The target was a DinB family protein from Chryseobacterium.

Target sequence: MINSIEENLKELCRILGPVSPELYTRKSQYLFGSSIGQHIRHILEMYEVLLAGYSSGKFSFDHRKRRLILEESVEEMLSTINRISSEIRKEDRELICVLNDNENNEQQLRTTYFRELLYCFEHGIHHQALIKVALKEFKWQDIPENFGVAPSTIKFRIACAQ

Starting minibinder sequence: MVYYYHPYRLYEARAEKLKRKVVKKFEKAGYEIVDASGFYDEETDKIAVLLEAANGSIYIIYADPDSVSLLAAKSVFDDPEEFLKVFRSLQ

Predicted complex (target, then binder):
């Protein structure tokens, strides 16, 4: 699991590192006016919130600090990805996830670090699929075939080719 | 959970249902779908369904997360006429 996440984060750097600031912030018609940078900020904020809550044992995806520089700066994106990659290899532990129910009452959910790290990874894959759409809209070249594709889907494709 | 209500989980369940319906319809229309995903996108506040066909074409369908009403569809690097016929058949 952690090796796959580290490889996925390295791939983000490889694909998006050459992207100009203008293209990183360009509004996509296919994505209802959202930008590649906005989807990257969302991916990275999820990891940051989880990692920041590891020591205390408590975190919330609903109460995230917005780091708007992440959607504006390719350099900040690259720096943040490298930091996250260096921090995700931790022992599993119990965590409390704070969230609001349908009546906006605060609830506490028992979970684990590995469970929530897997959630960040899978959720990030969905946003990478949207980023792939935007890159195609903008006529970006050399997009890897498996970018934005879940590892389980890739393994199924390989098995079916045999 | 009734008291555990988070828009992501409800909306992602709806997105998964919509994804399966969309895939089935496109396959009946002769598309070879090699990848599909359905999820809630907080950045746009919509359900997104993405399809990738064997020819490398990508199709994106947006729906309202509450009503699951289809809002828009885009064909990336494929014939929009044939794609839109299938999209309209979804309602």
């Amino acid at each position: 699991m952690i090796n796959s996440i580290e490889e996925n984060l390295k791939e983000l750097c490889r694909i998006l590192g050459p992207v100009s600031p203008e293209l990183y912030t360009r509004k996509s018609q296919y994505l209802f006016g959202s930008s590649i940078g906005q989807h990257i900020r969302h991916i990275l904020e999820m990891y940051e919130v989880l990692l920041a809550g590891y020591s205390s044992g408590k975190f919330s995806f609903d109460h995230r600090k917005r780091r708007l520089i992440l959607e504006e700066s390719v350099e900040e994106m690259l720096s943040t990805i490298n930091r996250i990659s260096s921090e995700i290899r931790k022992e599993d532990r119990e965590l409390i996830c704070v969230l609001n129910d349908n009546e906006n009452n605060e609830q506490q959910l028992r979970t684990t670090y590995f469970r929530e790290l897997l959630y960040c990874f899978e959720h990030g894959i969905h946003h990478q699929a949207l980023i792939k759409v935007a890159l195609k809209e903008f006529k970006w070249q050399d997009i890897p075939e498996n970018f934005g594709v879940a590892p389980s889907t890739i393994k199924f494709r390989i098995a079916c080719a045999q | 959970m009734v008291y555990y209500y988070h828009p992501y989980r409800l909306y992602e369940a709806r997105a998964e249902k919509l994804k399966r319906k969309v895939v089935k319809k496109f396959e009946k229309a002769g598309y070879e779908i090699v990848d599909a995903s359905g999820f809630y996108d907080e950045e746009t506040d919509k359900i997104a369904v993405l399809l990738e066909a064997a020819n490398g074409s990508i199709y994106i369908i947006y729906a309202d997360p509450d009503s699951v009403s289809l809002l828009a569809a885009k064909s990336v690097f494929d014939d929009p006429e044939e794609f839109l016929k299938v999209f309209r058949s979804l309602q």

All structures and binding outcomes described here were predicted computationally, not measured.

The binder mutations Y4N/E43I pushed predicted binding upward. I43, in a loop, kept the glutamate's contacts with target Q38, H39 and H42 but gave up a salt bridge to R41 and a hydrogen bond to H42, suggesting that nonpolar contact sufficed here. Binder N4 grazed target D62, and binder E42 gained hydrogen bonds to target H123 and H127. This variant became the parent.

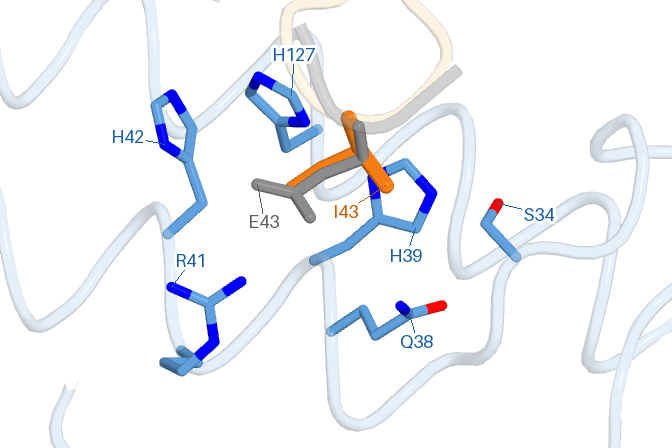
E43I beside target Q38, H39, R41 and H42, with the old side chain in gray, the new one in orange and target residues in blue. Only one of the repeated predictions is pictured each time, with dashes for its possible hydrogen bonds; the discussion ignores those that don't recur across predictions.

After E52R/Y62I, the modelled interface was less stable than the parent's. On strand 2, binder E52 had formed salt bridges with target K132 and R157; arginine paired with target E145 instead but brought positive charge near K132. On strand 3, I62 retained target F32 but lost L31, and the binder shifted. Either charge reversal or the smaller side chain could have been responsible.

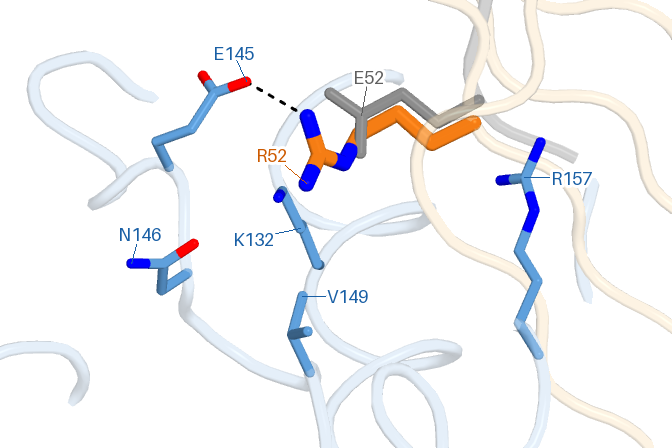
E52R with target K132, E145 and R157.

Y5L/R9M/A48G gave a binder predicted to be looser than the parent. Light contacts from binder Y5 to target L99 and from binder A48 to target L130 disappeared, while position 9 made no steady contact before or after. The binder moved, and glycine may have destabilized strand 2.

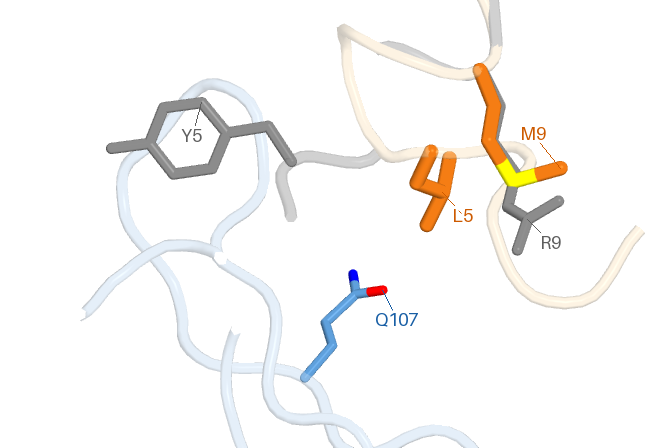
Y5L/R9M near target Q107, with the old binder superimposed on the new pose.

The F39N/L50Q variant was predicted to bind far more weakly. From adjacent strands, binder F39 had rested against target H126 and L130, and binder L50 against A129 and L130. In the altered pose, N39 kept only H126 and Q50 met V133. Polar amides were probably poor partners for this largely nonpolar helix surface.

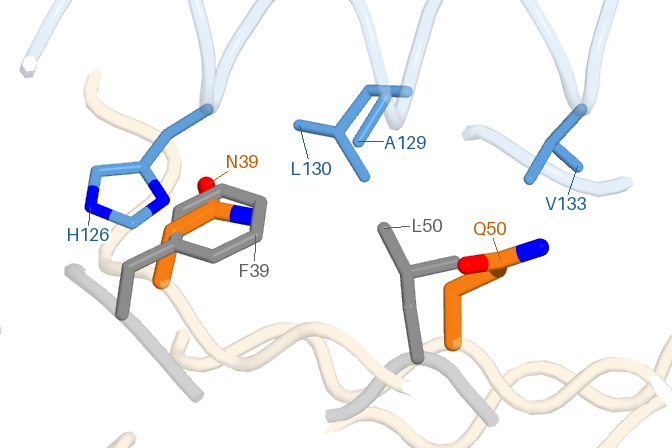
F39N/L50Q with target H126, A129, L130 and V133.

T44V/Y62E lowered predicted binding. Binder T44 and Y62 had both touched target F32; V44 only brushed L31, and E62 kept F32 but lost L31. As the binder repositioned, its K46 also left F32. A carboxylate likely suited this hydrophobic target loop less well than an aromatic ring.

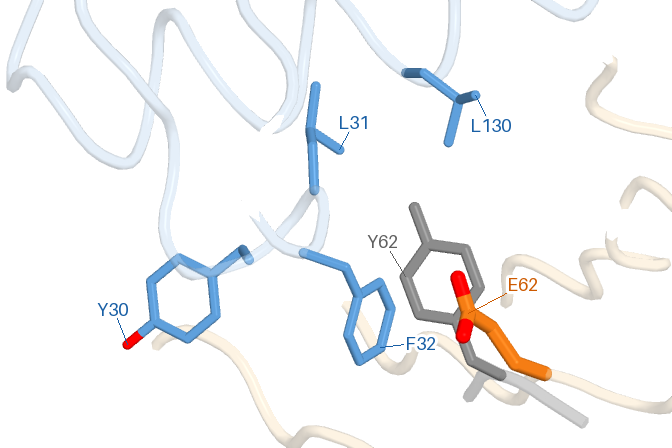
Y62E with target Y30, L31, F32 and L130.

With Y5H/F39Y/I58V, the computed interface was less stable. Binder H5 reached target C97, L99 and L109 and hydrogen-bonded to E116, while binder Y39 added a hydrogen bond to the backbone of target H126. The shorter V58, however, lost target K132 and K136, and binder D41 left target L130. These losses may have outweighed the new bonds.

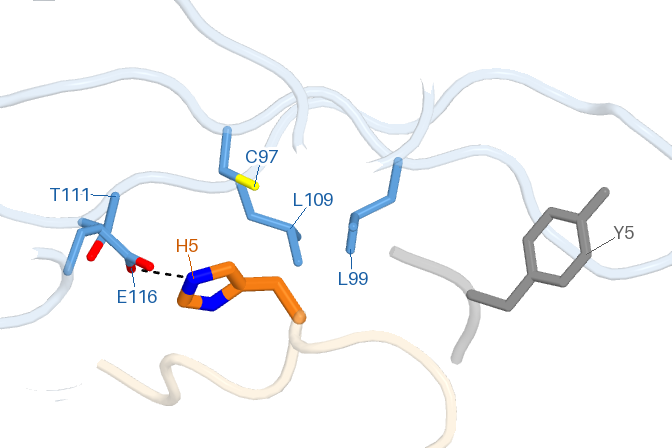
Y5H with target C97, L99, L109 and E116, the old binder superimposed on the new pose.

E16Q/I58L/K74Y produced a tighter predicted binder and was carried forward. On strand 4, Y74 kept the lysine's contact with target Y30 and added Q29, plausibly because its ring offered a broader surface. Binder L58 kept target K136 but not K132, and position 16 stayed outside the interface. The individual contributions were not separated.

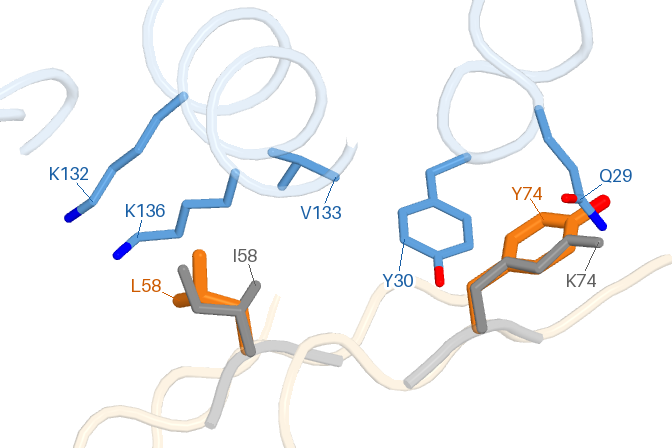
I58L/K74Y with target Q29, Y30, K132 and K136.

The Y5R/Y8A/D41N variant had lower predicted affinity than the new parent. In that parent, binder Y5 lay against target C97 and L99 and hydrogen-bonded to E116, whereas arginine merely skimmed D62. Binder N41 touched target L130 less firmly than aspartate had, and A8 made only marginal contact with target Y119. Loss of the ring at position 5 was one plausible cause.

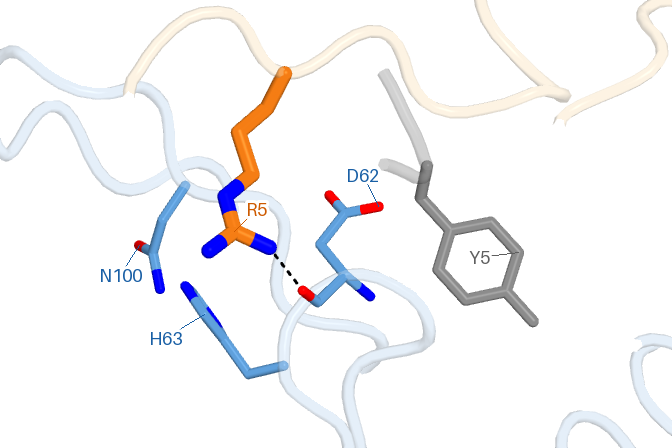
Y5R near target D62, H63 and N100, with the old binder superimposed on the new pose.

E42P/L50I/A72Q left predicted binding about the same, and the parent was retained. Proline in the binder loop still touched target H42 but removed hydrogen bonds to H42, H123 and H127. Binder I50 added target L130 to its contacts, and Q72 met target F32 more fully. Either the hydrogen bonds mattered little or the added contacts compensated.

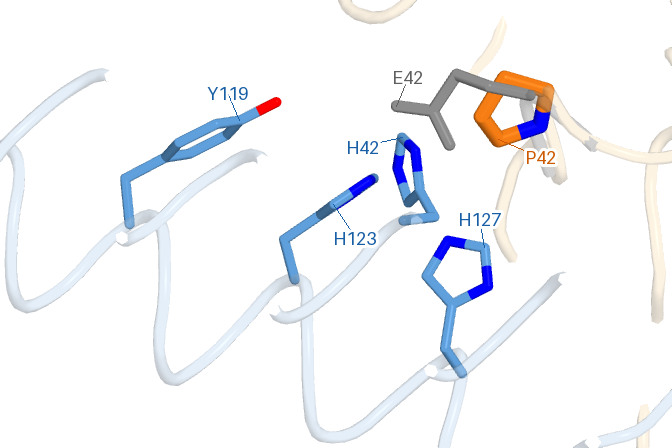
E42P with target H42, H123 and H127.

After Y5E/F39I/Y62F, the modelled interface was much less stable, and the binder sat differently. Binder E5 made no steady contact, and I39 exchanged target L130 for H123. Binder F62 kept target F32 and gained L130, but lost L31 and, lacking a hydroxyl, the hydrogen bond to the Y30 backbone. All three changes removed contacts, so none could be singled out.

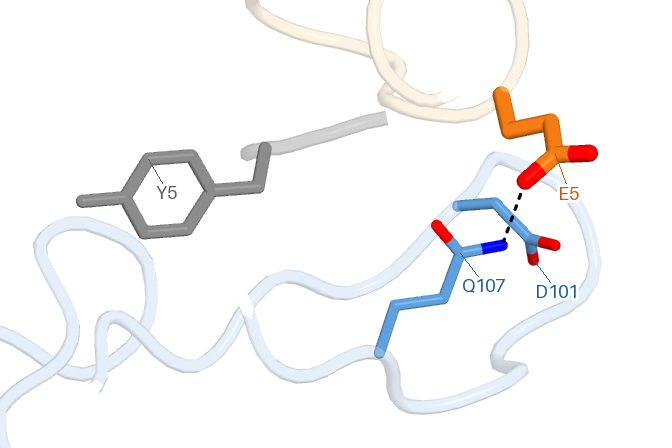
Y5E near target D101 and Q107, with the old binder superimposed on the new pose.

E12L/A13K/A15G yielded a far tighter predicted binder, which became the parent. None of the new helix 1 residues contacted the target steadily, and E12 had only grazed target H123, so local contacts did not explain the gain. The effect was probably indirect: the binder adopted a new pose in which its V34 met target F156, and its E52 gave up the salt bridge to target R157 and hydrogen-bonded to T153.

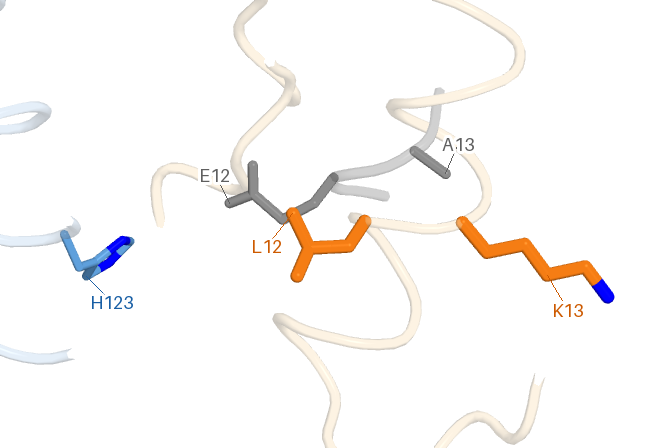
E12L/A13K near target H123.

The H6L/D35N/K46R variant was predicted to bind far more weakly than this parent. Binder L6 traded a hydrogen bond to target D62 for contact with L99, and N35 reached target V149. On strand 2, R46 lay against target F32 as lysine had. The binder moved, losing the contacts of its V34 with target F156 and its E52 with target T153.

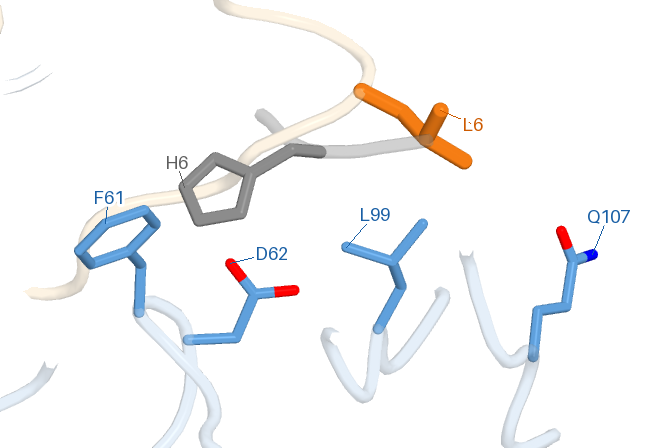
H6L with target F61, D62 and L99.

S37L/K46R/L71V drove predicted binding sharply downward. The shorter V71 on strand 4 no longer reached target F32, although binder R46 did. On strand 1, L37 exchanged a faint contact with target H126 for equally faint ones with A129 and G148. Again the pose changed, and the same contacts with target T153 and F156 were lost.

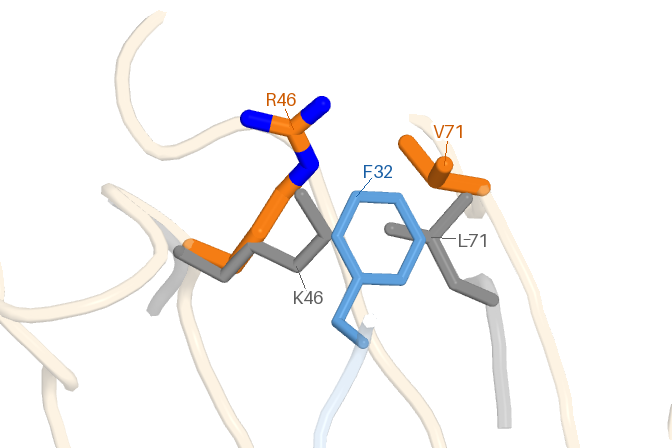
K46R/L71V with target F32.

With I43H/K46R/V76N, the computed interface was far less stable. Binder H43 kept target H39 and H42 but lost Q38, and binder N76 left target K132, only brushing Y30. R46 stayed on target F32. Both loop mutations replaced hydrophobic side chains with polar ones, but the recurring shift, with loss of the V34 and E52 contacts, suggested a shared cause.

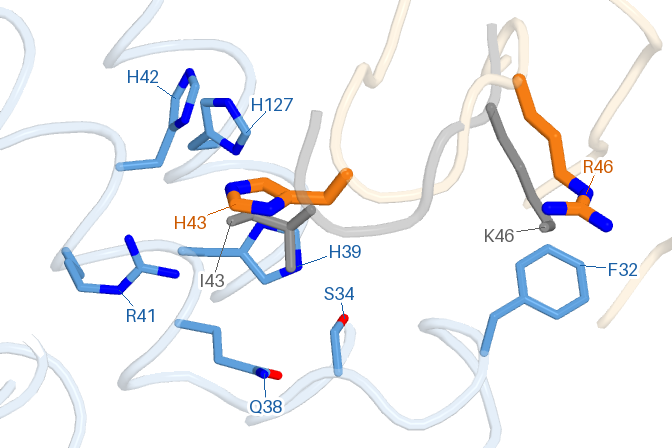
I43H/K46R with target F32, Q38, H39 and H42.

E27R/K46R gave a much looser predicted binder. Position 27, in helix 1, had no steady target contact in either form, making K46R the likelier cause, although R46 still touched target F32. The binder shifted, its V34 left target F156, and its E52 returned from target T153 to R157. The bulkier guanidinium group may have disfavored the parent's pose.

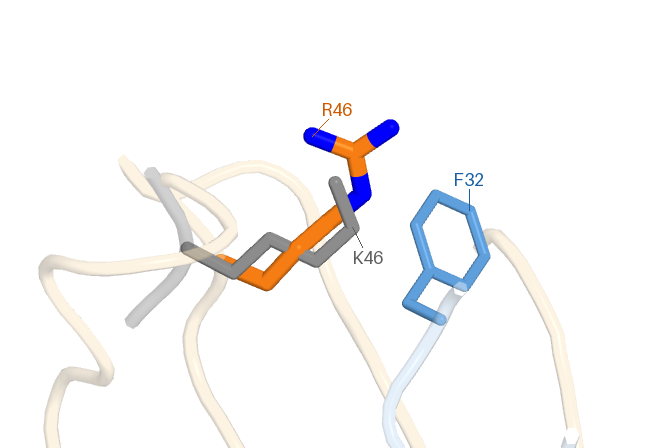
K46R with target F32.

The Y8D/E42G/L84Y variant had weaker predicted binding. Glycine removed the hydrogen bond and contact between binder position 42 and target H42, and may have loosened the loop. In helix 2, Y84 lost leucine's contact with target Y30, while binder D8 only grazed target Y119. Since proline had been tolerated at position 42 in an earlier parent, the missing carboxylate alone was an uncertain explanation.

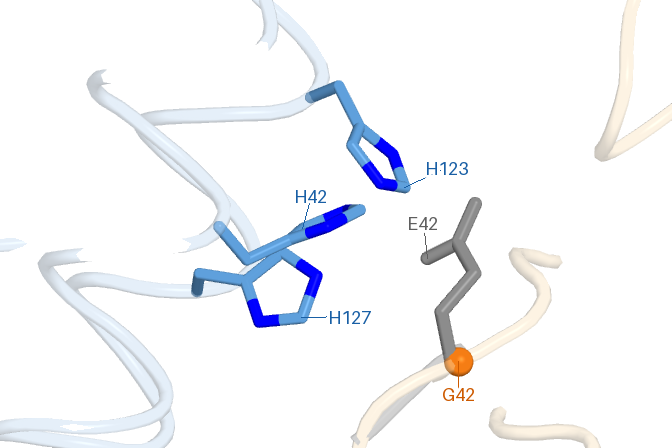
E42G with target H42, H123 and H127.

S37L/K46R reduced predicted binding, though less severely than the other K46R variants. Binder L37 made fuller contact with target H126, R46 remained on target F32, and the overall pose held. Binder E52 nevertheless lost target T153, as in every variant containing K46R. Arginine was never tested alone, so its role remained an inference.

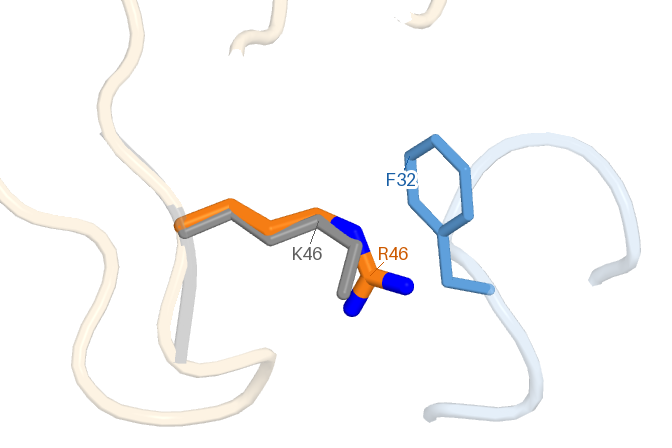
K46R beside target F32.

The best design combined Y4N/E43I, E16Q/I58L/K74Y and E12L/A13K/A15G. It was predicted to bind far better than the starting design, with a confidently modelled interface.

Final sequence: MVYNYHPYRLYLKRGQKLKRKVVKKFEKAGYEIVDASGFYDEITDKIAVLLEAANGSLYIIYADPDSVSLLAAYSVFDDPEEFLKVFRSLQ

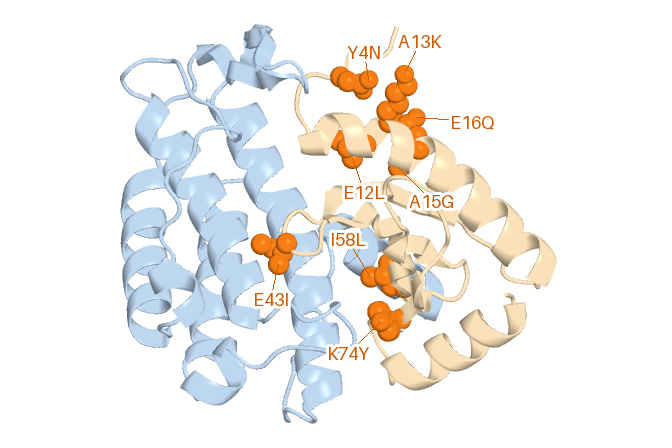
The final complex, with the target in pale blue, the binder in pale orange and side chains that differ from the start as orange spheres.

Overall, the predictions favored hydrophobic and aromatic side chains over two target surfaces. The helix bearing H126, A129 and L130 was covered by binder F39, I60 and Y62. The target's Y30–F32 loop was met by binder Y62, L71, Y74, P80 and L84, together with T44 and K46. Isoleucine at binder position 43 suited target Q38, H39 and H42, and tyrosine at position 5 lay against target L99 and L109. Polar contacts came from binder H6 to target D62, E42 to target H42, and E52 to target T153. The last of these, along with binder V34 against target F156, marked the favored pose, which appeared with the helix 1 mutations.

The predictions disfavored variants that replaced binder Y5, F39 or Y62, reversed the charge at position 52, put a polar residue at position 50, or carried arginine at position 46. Additional hydrogen bonds did not reliably improve predicted binding. Because every variant carried several mutations, these preferences applied most firmly to the combinations tested.